Reshaping a nanobody against an isochorismatase-like protein

The starting design is a 116-residue nanobody that sits against a helical stretch and the neighboring loops of a bacterial isochorismatase-like domain-containing protein. All the structures and binding outcomes here are computed predictions, not measurements.

The target sequence: MNTPDYIYKILISPEETTLVIVDHQLAFTSCFERKDIERAQDAVVSLAKAAKSLNIPTIISMVETNVIKGDISLKLQKANGACRMLPRSGFNPWDDRAFVEAVQQANRPRLLIAGLSAETSVSLTALCALEEGLDTYVVKDVSLGQSPESYDMTFDRLTQAGAVPVSWRQILIEWRQGPVEGSLLRRFSRSRKAGNKTLARG

The starting nanobody: QVQLQESGGGLVQAGGSLRLSCAASGNFNSRYVMGWYRQAPGKEREFVAGIGADYEIYADSVKGRFTISRDNAKNTVYLQMNSLKPEDTAVYYCAAANVMTLEDYWGQGTQVTVSS

Folding the sequences together gives this model.
Amino acid sequence: MNTPDYIYKILISPEETTLVIVDHQLAFTSCFERKDIERAQDAVVSLAKAAKSLNIPTIISMVETNVIKGDISLKLQKANGACRMLPRSGFNPWDDRAFVEAVQQANRPRLLIAGLSAETSVSLTALCALEEGLDTYVVKDVSLGQSPESYDMTFDRLTQAGAVPVSWRQILIEWRQGPVEGSLLRRFSRSRKAGNKTLARG
Amino acid sequence: QVQLQESGGGLVQAGGSLRLSCAASGNFNSRYVMGWYRQAPGKEREFVAGIGADYEIYADSVKGRFTISRDNAKNTVYLQMNSLKPEDTAVYYCAAANVMTLEDYWGQGTQVTVSS
Repeated sequence: MNTPDYIYKILISPEETTLVIVDHQLAFTSCFERKDIERAQDAVVSLAKAAKSLNIPTIISMVETNVIKGDISLKLQKANGACRMLPRSGFNPWDDRAFVEAVQQANRPRLLIAGLSAETSVSLTALCALEEGLDTYVVKDVSLGQSPESYDMTFDRLTQAGAVPVSWRQILIEWRQGPVEGSLLRRFSRSRKAGNKTLARG
Repeated sequence: QVQLQESGGGLVQAGGSLRLSCAASGNFNSRYVMGWYRQAPGKEREFVAGIGADYEIYADSVKGRFTISRDNAKNTVYLQMNSLKPEDTAVYYCAAANVMTLEDYWGQGTQVTVSS
């Protein structure tokens, strides 16, 4: 057929994405129910592994202060040996020169954020990414929160600001999508008749 | 709002042992990580050992000689220091941090002196 293959822009493609994992570190696990944090850590490891196999630039940012240690699990370290591991001293990774340089070097229009906690480092990372002009996605089901009320308010604000909440399984499915034959799918977007009045697309 | 009280420091000969204690009071809960730090005269404060619900971390200089532990019923963290060396001479500080706010809390320190 004469029509080139098409990639749906609404889907999150590996080629347009940087993965950012914030504060999935050993020091923060005590803040969450063991079952919840173990599930979230396994999911983040799955995302990191998939990102490695798909050549998605990956940044692991962690908090290191005078007292808080930035150590991460061995499973996460091994999941993506090509990732950038970047410690910082405050909640906002955008205050850290190495983080900003890593995001710029990746040079991708979309930022996918997973981390701890939703109300602190995740929120700051996402809101500032939007102001920096990035299409911003937050993996909600691995981004644990401090309380149900503050979690809901945080995601209401993130969504209203233009960040898109997603699930980690949804992301893995979308990353596996390939181009479609253009003649099959562009029919609906090109259904306006050639010899007729303009038909607005709904 | 969290207060930390160290105890157990003193003078000991090289090769000996000491056990430091740090009792936490106030609004202390599972959102706090705790650790031990030390500062020798004329040197910067350095990390010794840290403990949380799922981790124990040691500085390389003390691995195998020091053991950090926790008694949650007493809100107390311990540092068992074995095979002490003169280089371990320092003021030892207990520290805690609230991981949700990043606020640090420090004890006043306890002197450990290891004679050769």

Numbering runs sequentially along each chain, without an antibody scheme. The nanobody's binding loops, CDR1, CDR2 and CDR3, gather around the target's mostly helical segment from Leu26 to Arg34. CDR3 also reaches target Val63, Phe91 and Gln146, and joins framework residues Tyr37, Phe47 and Trp106 around the target loop that carries Val67. Each candidate is built on the best design so far and compared with it.

The first candidate combines Tyr55Asn in CDR2 with Val99Ile in CDR3. Tyr55 rests on target Leu26 and Ala27, and Val99 on target Phe28 and Cys31. Predicted binding is reduced, so neither swap is kept. Ile99 holds the same partners, while Asn55 only grazes Leu26. Lost nonpolar contact at 55 is a plausible cause, though the pair cannot separate the two effects.

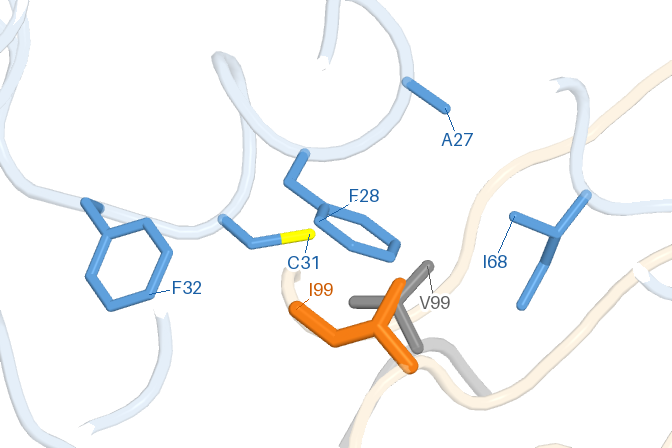
Val99Ile, with the old side chain in gray, the new one in orange, and target residues including Phe28 and Cys31 in blue. In every panel, a dashed line is a polar contact in that particular model; the text counts only contacts that most of the models share.

Ala53Arg replaces a small CDR2 residue that touches target Ser30. This candidate ranks higher and becomes the best design so far. The arginine keeps that contact, lies against target Arg34, and hydrogen bonds to the backbone of target Thr29 and Phe32. Those bonds probably outweigh the cost of bringing two positive charges together.

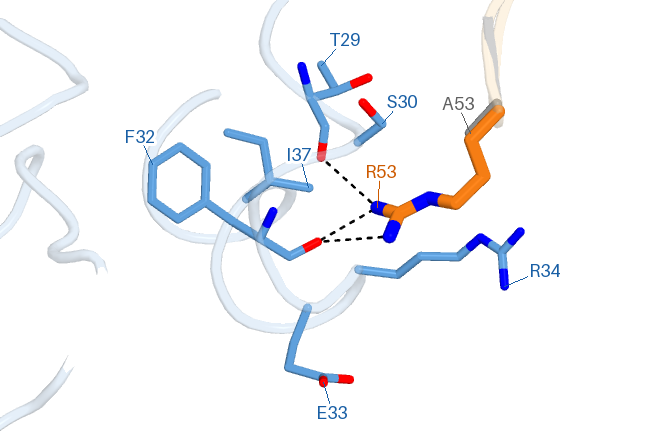
Ala53Arg beside target Thr29, Ser30, Phe32 and Arg34.

Tyr55Asn now comes alone, removing the ring that covers target Leu26 and Ala27. Predicted affinity falls sharply. Asparagine still meets Leu26 but loses Ala27, suggesting that a short polar side chain is a poor cover for this nonpolar patch of helix.

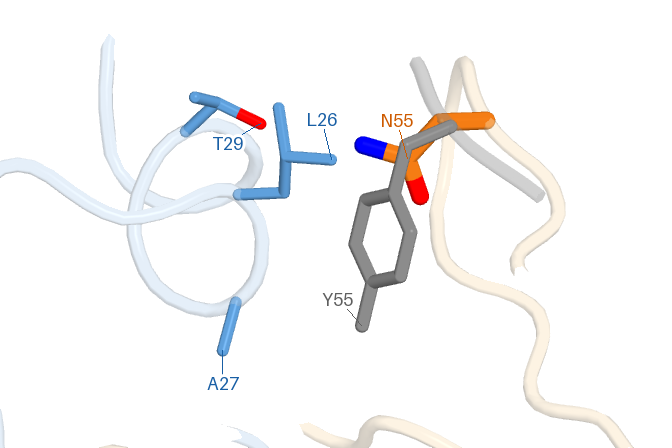
Tyr55Asn with target Leu26, Ala27 and Thr29.

In CDR1, Ser30Lys changes a binder residue that now only brushes the target's own Ser30. Predicted binding is essentially unchanged, and serine stays. Lysine skims target Ser30 and Cys31, so this position seems too peripheral for the extra length and charge to matter.

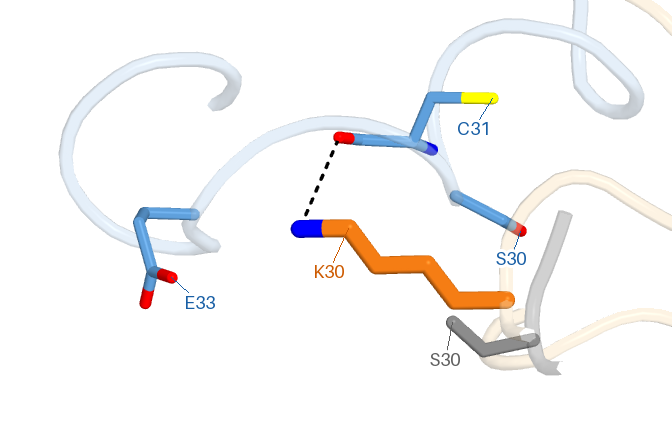
Binder swap Ser30Lys near target Ser30, Cys31 and Glu33.

The next candidate pairs Arg53Lys with Tyr55Thr. Arg53 bonds to the target backbone at Thr29 and Phe32, while Tyr55 covers target Leu26 and Ala27. By the model, the result is much less likely to bind. Lys53 retains only the contact with target Ser30, and Thr55 just reaches Thr29. Keeping the positive charge does not preserve arginine's hydrogen bonds here, but either swap could account for the drop.

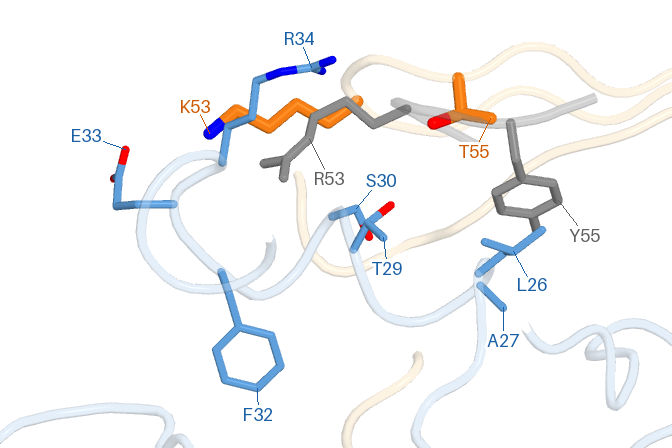
Arg53Lys and Tyr55Thr with target Leu26, Ala27, Thr29, Ser30 and Phe32.

Tyr55Val comes with Thr101Leu, changing both the ring over target Leu26 and Ala27 and a CDR3 residue in faint contact with target Phe91. The pair ranks lower. Leu101 gets no firmer hold on Phe91, Val55 touches only Leu26, and binder Asp54 loses its salt bridge to target Arg34. Valine is nonpolar but may be too short to span the patch.

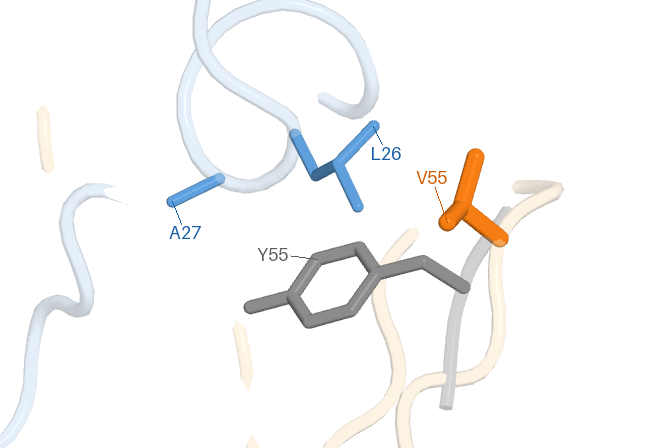
Tyr55Val next to target Leu26 and Ala27.

Another pairing is Arg31Leu with Tyr55His. Arg31, in CDR1, has no consistent partner at this stage, whereas Tyr55 has target Leu26 and Ala27. Predicted affinity is much lower. Leu31 lightly touches target Cys31, and His55 leaves the patch for a glancing contact with target Thr29. Histidine's smaller, more polar ring is the likelier culprit, although it is not tested alone.

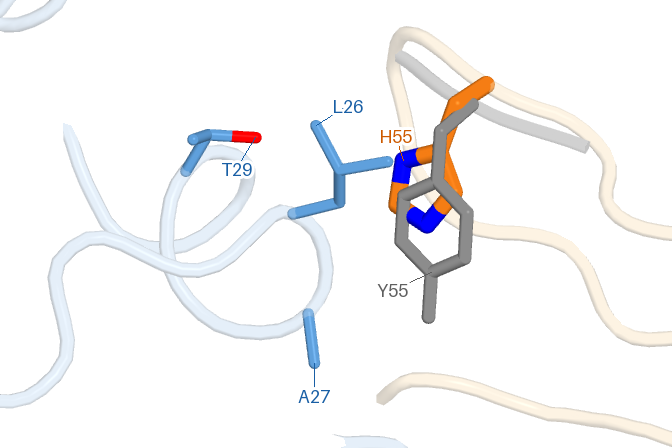
Tyr55His with target Leu26, Ala27 and Thr29.

In CDR3, Ala97Ile enlarges a residue nestled against target Val67 and Ile68. Predicted binding is greatly reduced. Isoleucine adds contact with target Thr65, but other binder residues lose theirs: Tyr37 its hydrogen bond to the Asn66 backbone, Asp104 its bond to Thr65, and Ala95 its contact with Val67. The added bulk probably disturbs how the whole target loop is seated.

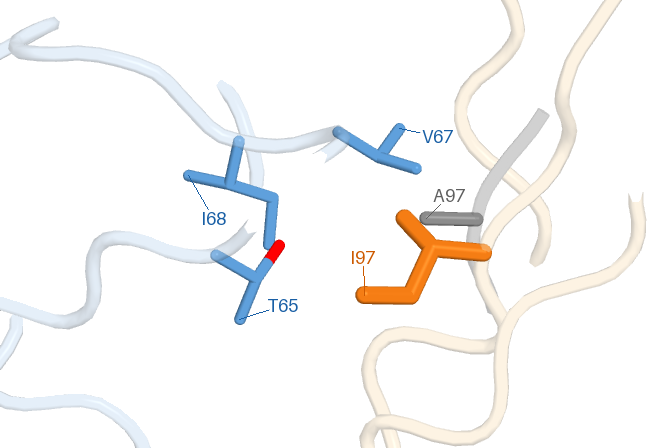
Ala97Ile beside target Thr65, Val67 and Ile68.

Asp104Phe alters a CDR3 residue facing the same target loop, where aspartate hydrogen bonds to Thr65 and the Asn66 backbone and leans on Val67. Predicted affinity falls. Phenylalanine keeps the Val67 contact, but its ring cannot make those bonds, which likely explains the loss.

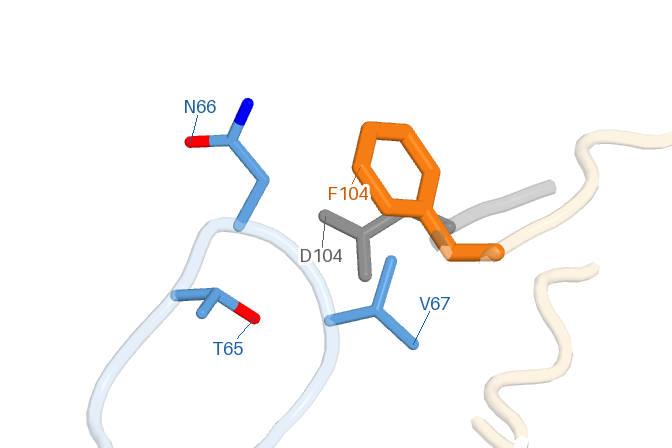
Asp104Phe with target Thr65, Asn66 and Val67.

Tyr55Phe removes just the hydroxyl from the ring lying on target Leu26 and Ala27. The candidate ranks about level, and tyrosine is retained. Phenylalanine preserves both contacts, which points to the large nonpolar ring as the useful part of the residue.

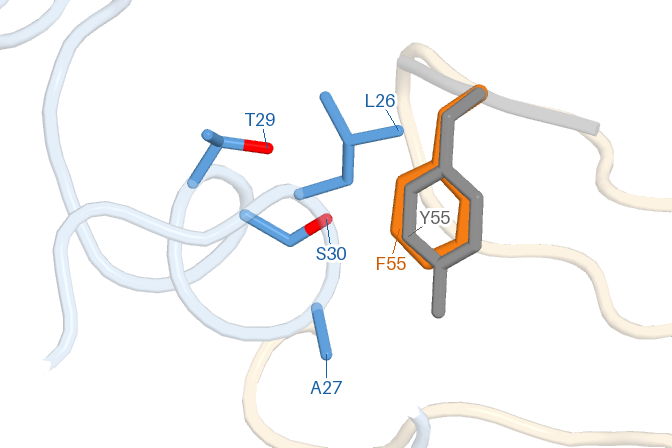
Tyr55Phe alongside target Leu26, Ala27, Thr29 and Ser30.

Leu102Val shortens the CDR3 side chain that reaches target Val63, Gly90 and Phe91. The model finds this design far less likely to bind. Valine keeps Phe91 and picks up target Ile68, but lets go of Val63 and Gly90. Both residues are hydrophobic, so leucine's reach and shape appear to be what count.

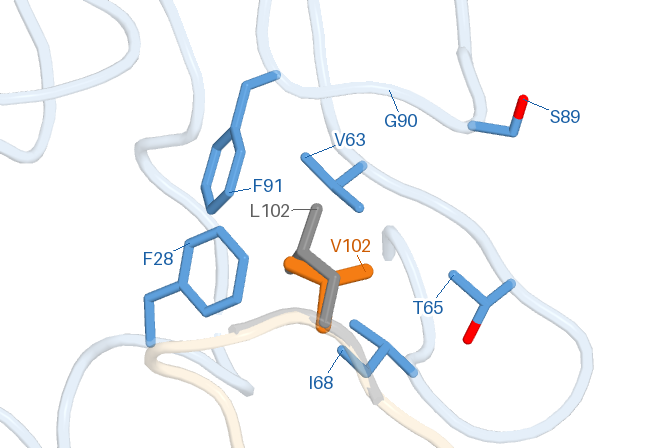
Leu102Val among target Val63, Ile68, Gly90 and Phe91.

Val99Asp puts a negative charge where valine meets target Phe28 and Cys31. It ranks far lower. Aspartate touches the same residues, so the contacts alone do not explain the result. A likely cost is stripping water from a charged group in nonpolar surroundings.

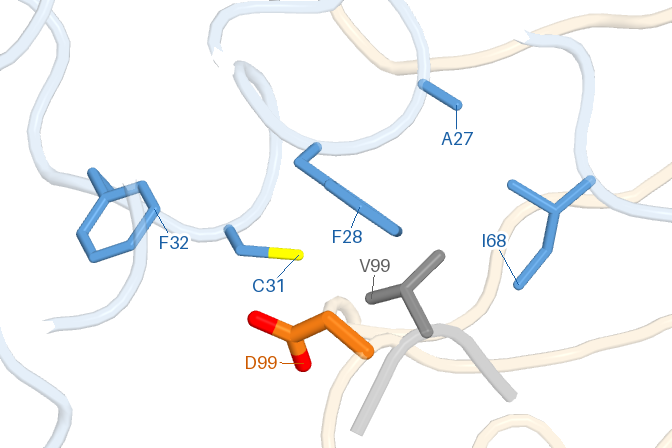
Val99Asp with target Ala27, Phe28, Cys31 and Ile68.

Asp54Tyr in CDR2 is tried together with Val99Leu. Asp54 forms a salt bridge with target Arg34, and Val99 sits against target Phe28 and Cys31. Predicted affinity rises, and both swaps join Arg53 in the best design so far. Tyr54 lies against target Thr29 and Arg34 and hydrogen bonds to the backbone of Phe32 and Arg34. Leu99 keeps valine's partners and adds target Ala27 and Ile68. Meanwhile, binder Arg53 trades its closeness to Arg34 for a salt bridge with target Glu33. Fuller packing, backbone bonds and better charge pairing may all help, and neither swap can take the credit alone.

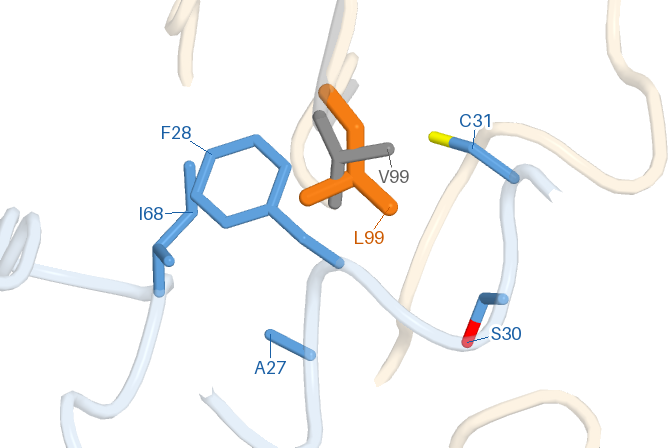
Val99Leu among target Ala27, Phe28, Cys31 and Ile68.

Leu99Met offers a more flexible side chain where leucine touches target Ala27, Phe28, Cys31 and Ile68. Predicted affinity holds about steady, so leucine remains. Methionine meets the same partners, suggesting that the site accepts either shape of a similarly sized nonpolar residue.

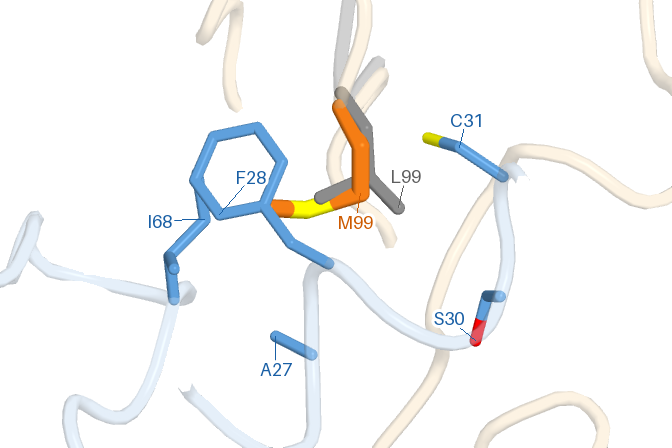
Leu99Met with target Ala27, Phe28, Cys31 and Ile68.

Tyr54Ser and Tyr55Gln replace adjacent CDR2 rings, one lying on target Thr29 and Arg34, the other on target Leu26 and Ala27. Predicted binding is strongly reduced. Both new residues hydrogen bond to the target backbone, but the rings' packing is gone. The pose also shifts, with framework Phe47 leaving target Lys69. New polar bonds apparently cannot make up for the lost surface.

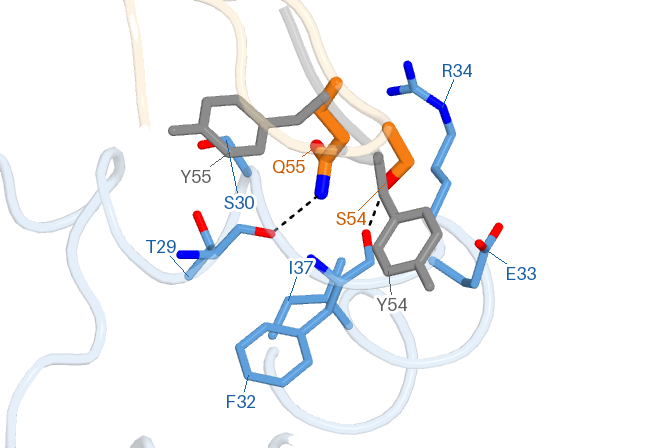
Tyr54Ser and Tyr55Gln near target Thr29, Ser30, Phe32 and Arg34, with the old binder laid onto the new pose.

Met100Ser trims a CDR3 residue that touches target Gln146. There is little change in predicted binding, and methionine is kept. Serine gives up Gln146 and only grazes target Phe91, so the methionine contact probably contributes little.

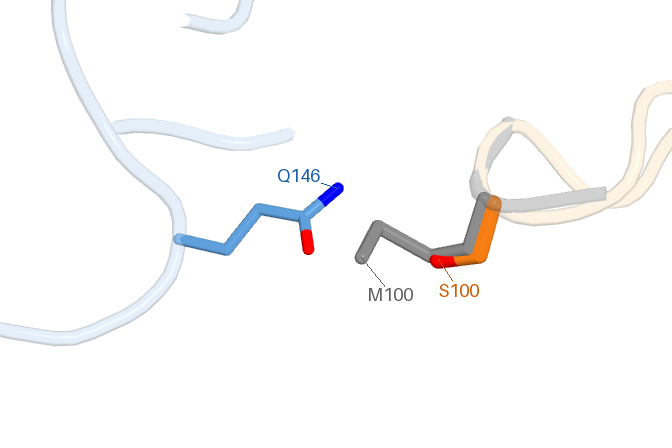
Met100Ser beside target Gln146.

Asp104Glu lengthens the acid that now bonds to target Thr65 and the backbone of Asn66 and Val67. By the model, this candidate is about as likely to bind, and aspartate stays. Glutamate makes the same bonds, consistent with the acidic group mattering more than its exact reach.

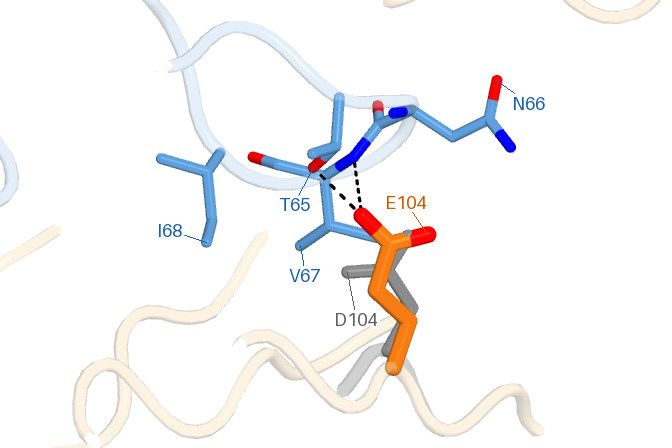
Asp104Glu with target Thr65, Asn66, Val67 and Ile68.

The best design overall carries Ala53Arg, Asp54Tyr and Val99Leu. It ranks far higher than the starting nanobody, and its interface is predicted with confidence.

Its sequence: QVQLQESGGGLVQAGGSLRLSCAASGNFNSRYVMGWYRQAPGKEREFVAGIGRYYEIYADSVKGRFTISRDNAKNTVYLQMNSLKPEDTAVYYCAAANLMTLEDYWGQGTQVTVSS

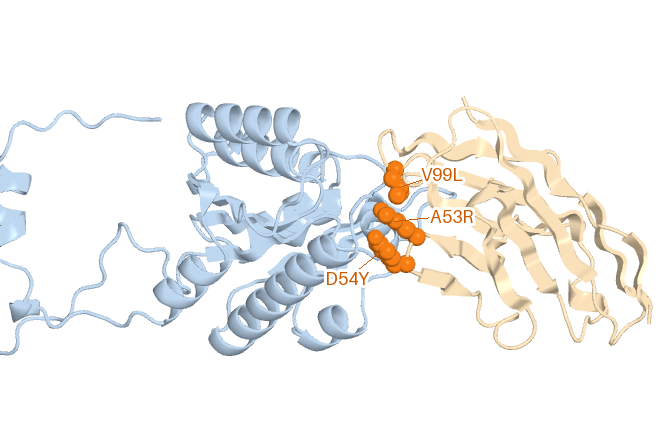
The whole final complex, with the target in pale blue, the binder in pale orange, and the side chains from Ala53Arg, Asp54Tyr and Val99Leu as orange spheres.

Along the target's helical segment, the predictions favor a binder that covers nonpolar surface while reaching exposed backbone. That means arginine at binder position 53 and a tyrosine or phenylalanine ring at 55, over target Leu26 and Ala27. They also favor tyrosine at 54 together with leucine at 99, where methionine does about as well.

Around the target's Val67 loop, the predictions favor preserving the fit: a small alanine at binder position 97, leucine at 102 to reach target Val63 and Gly90, and aspartate or glutamate at 104 to hydrogen bond with the loop. Binder positions 30 and 100 tolerate the swaps tried. The changes to avoid, by the model, are smaller or more polar residues at 55, bulk at 97, a negative charge at 99, a shorter side chain at 102, and a nonpolar ring in place of the acid at 104.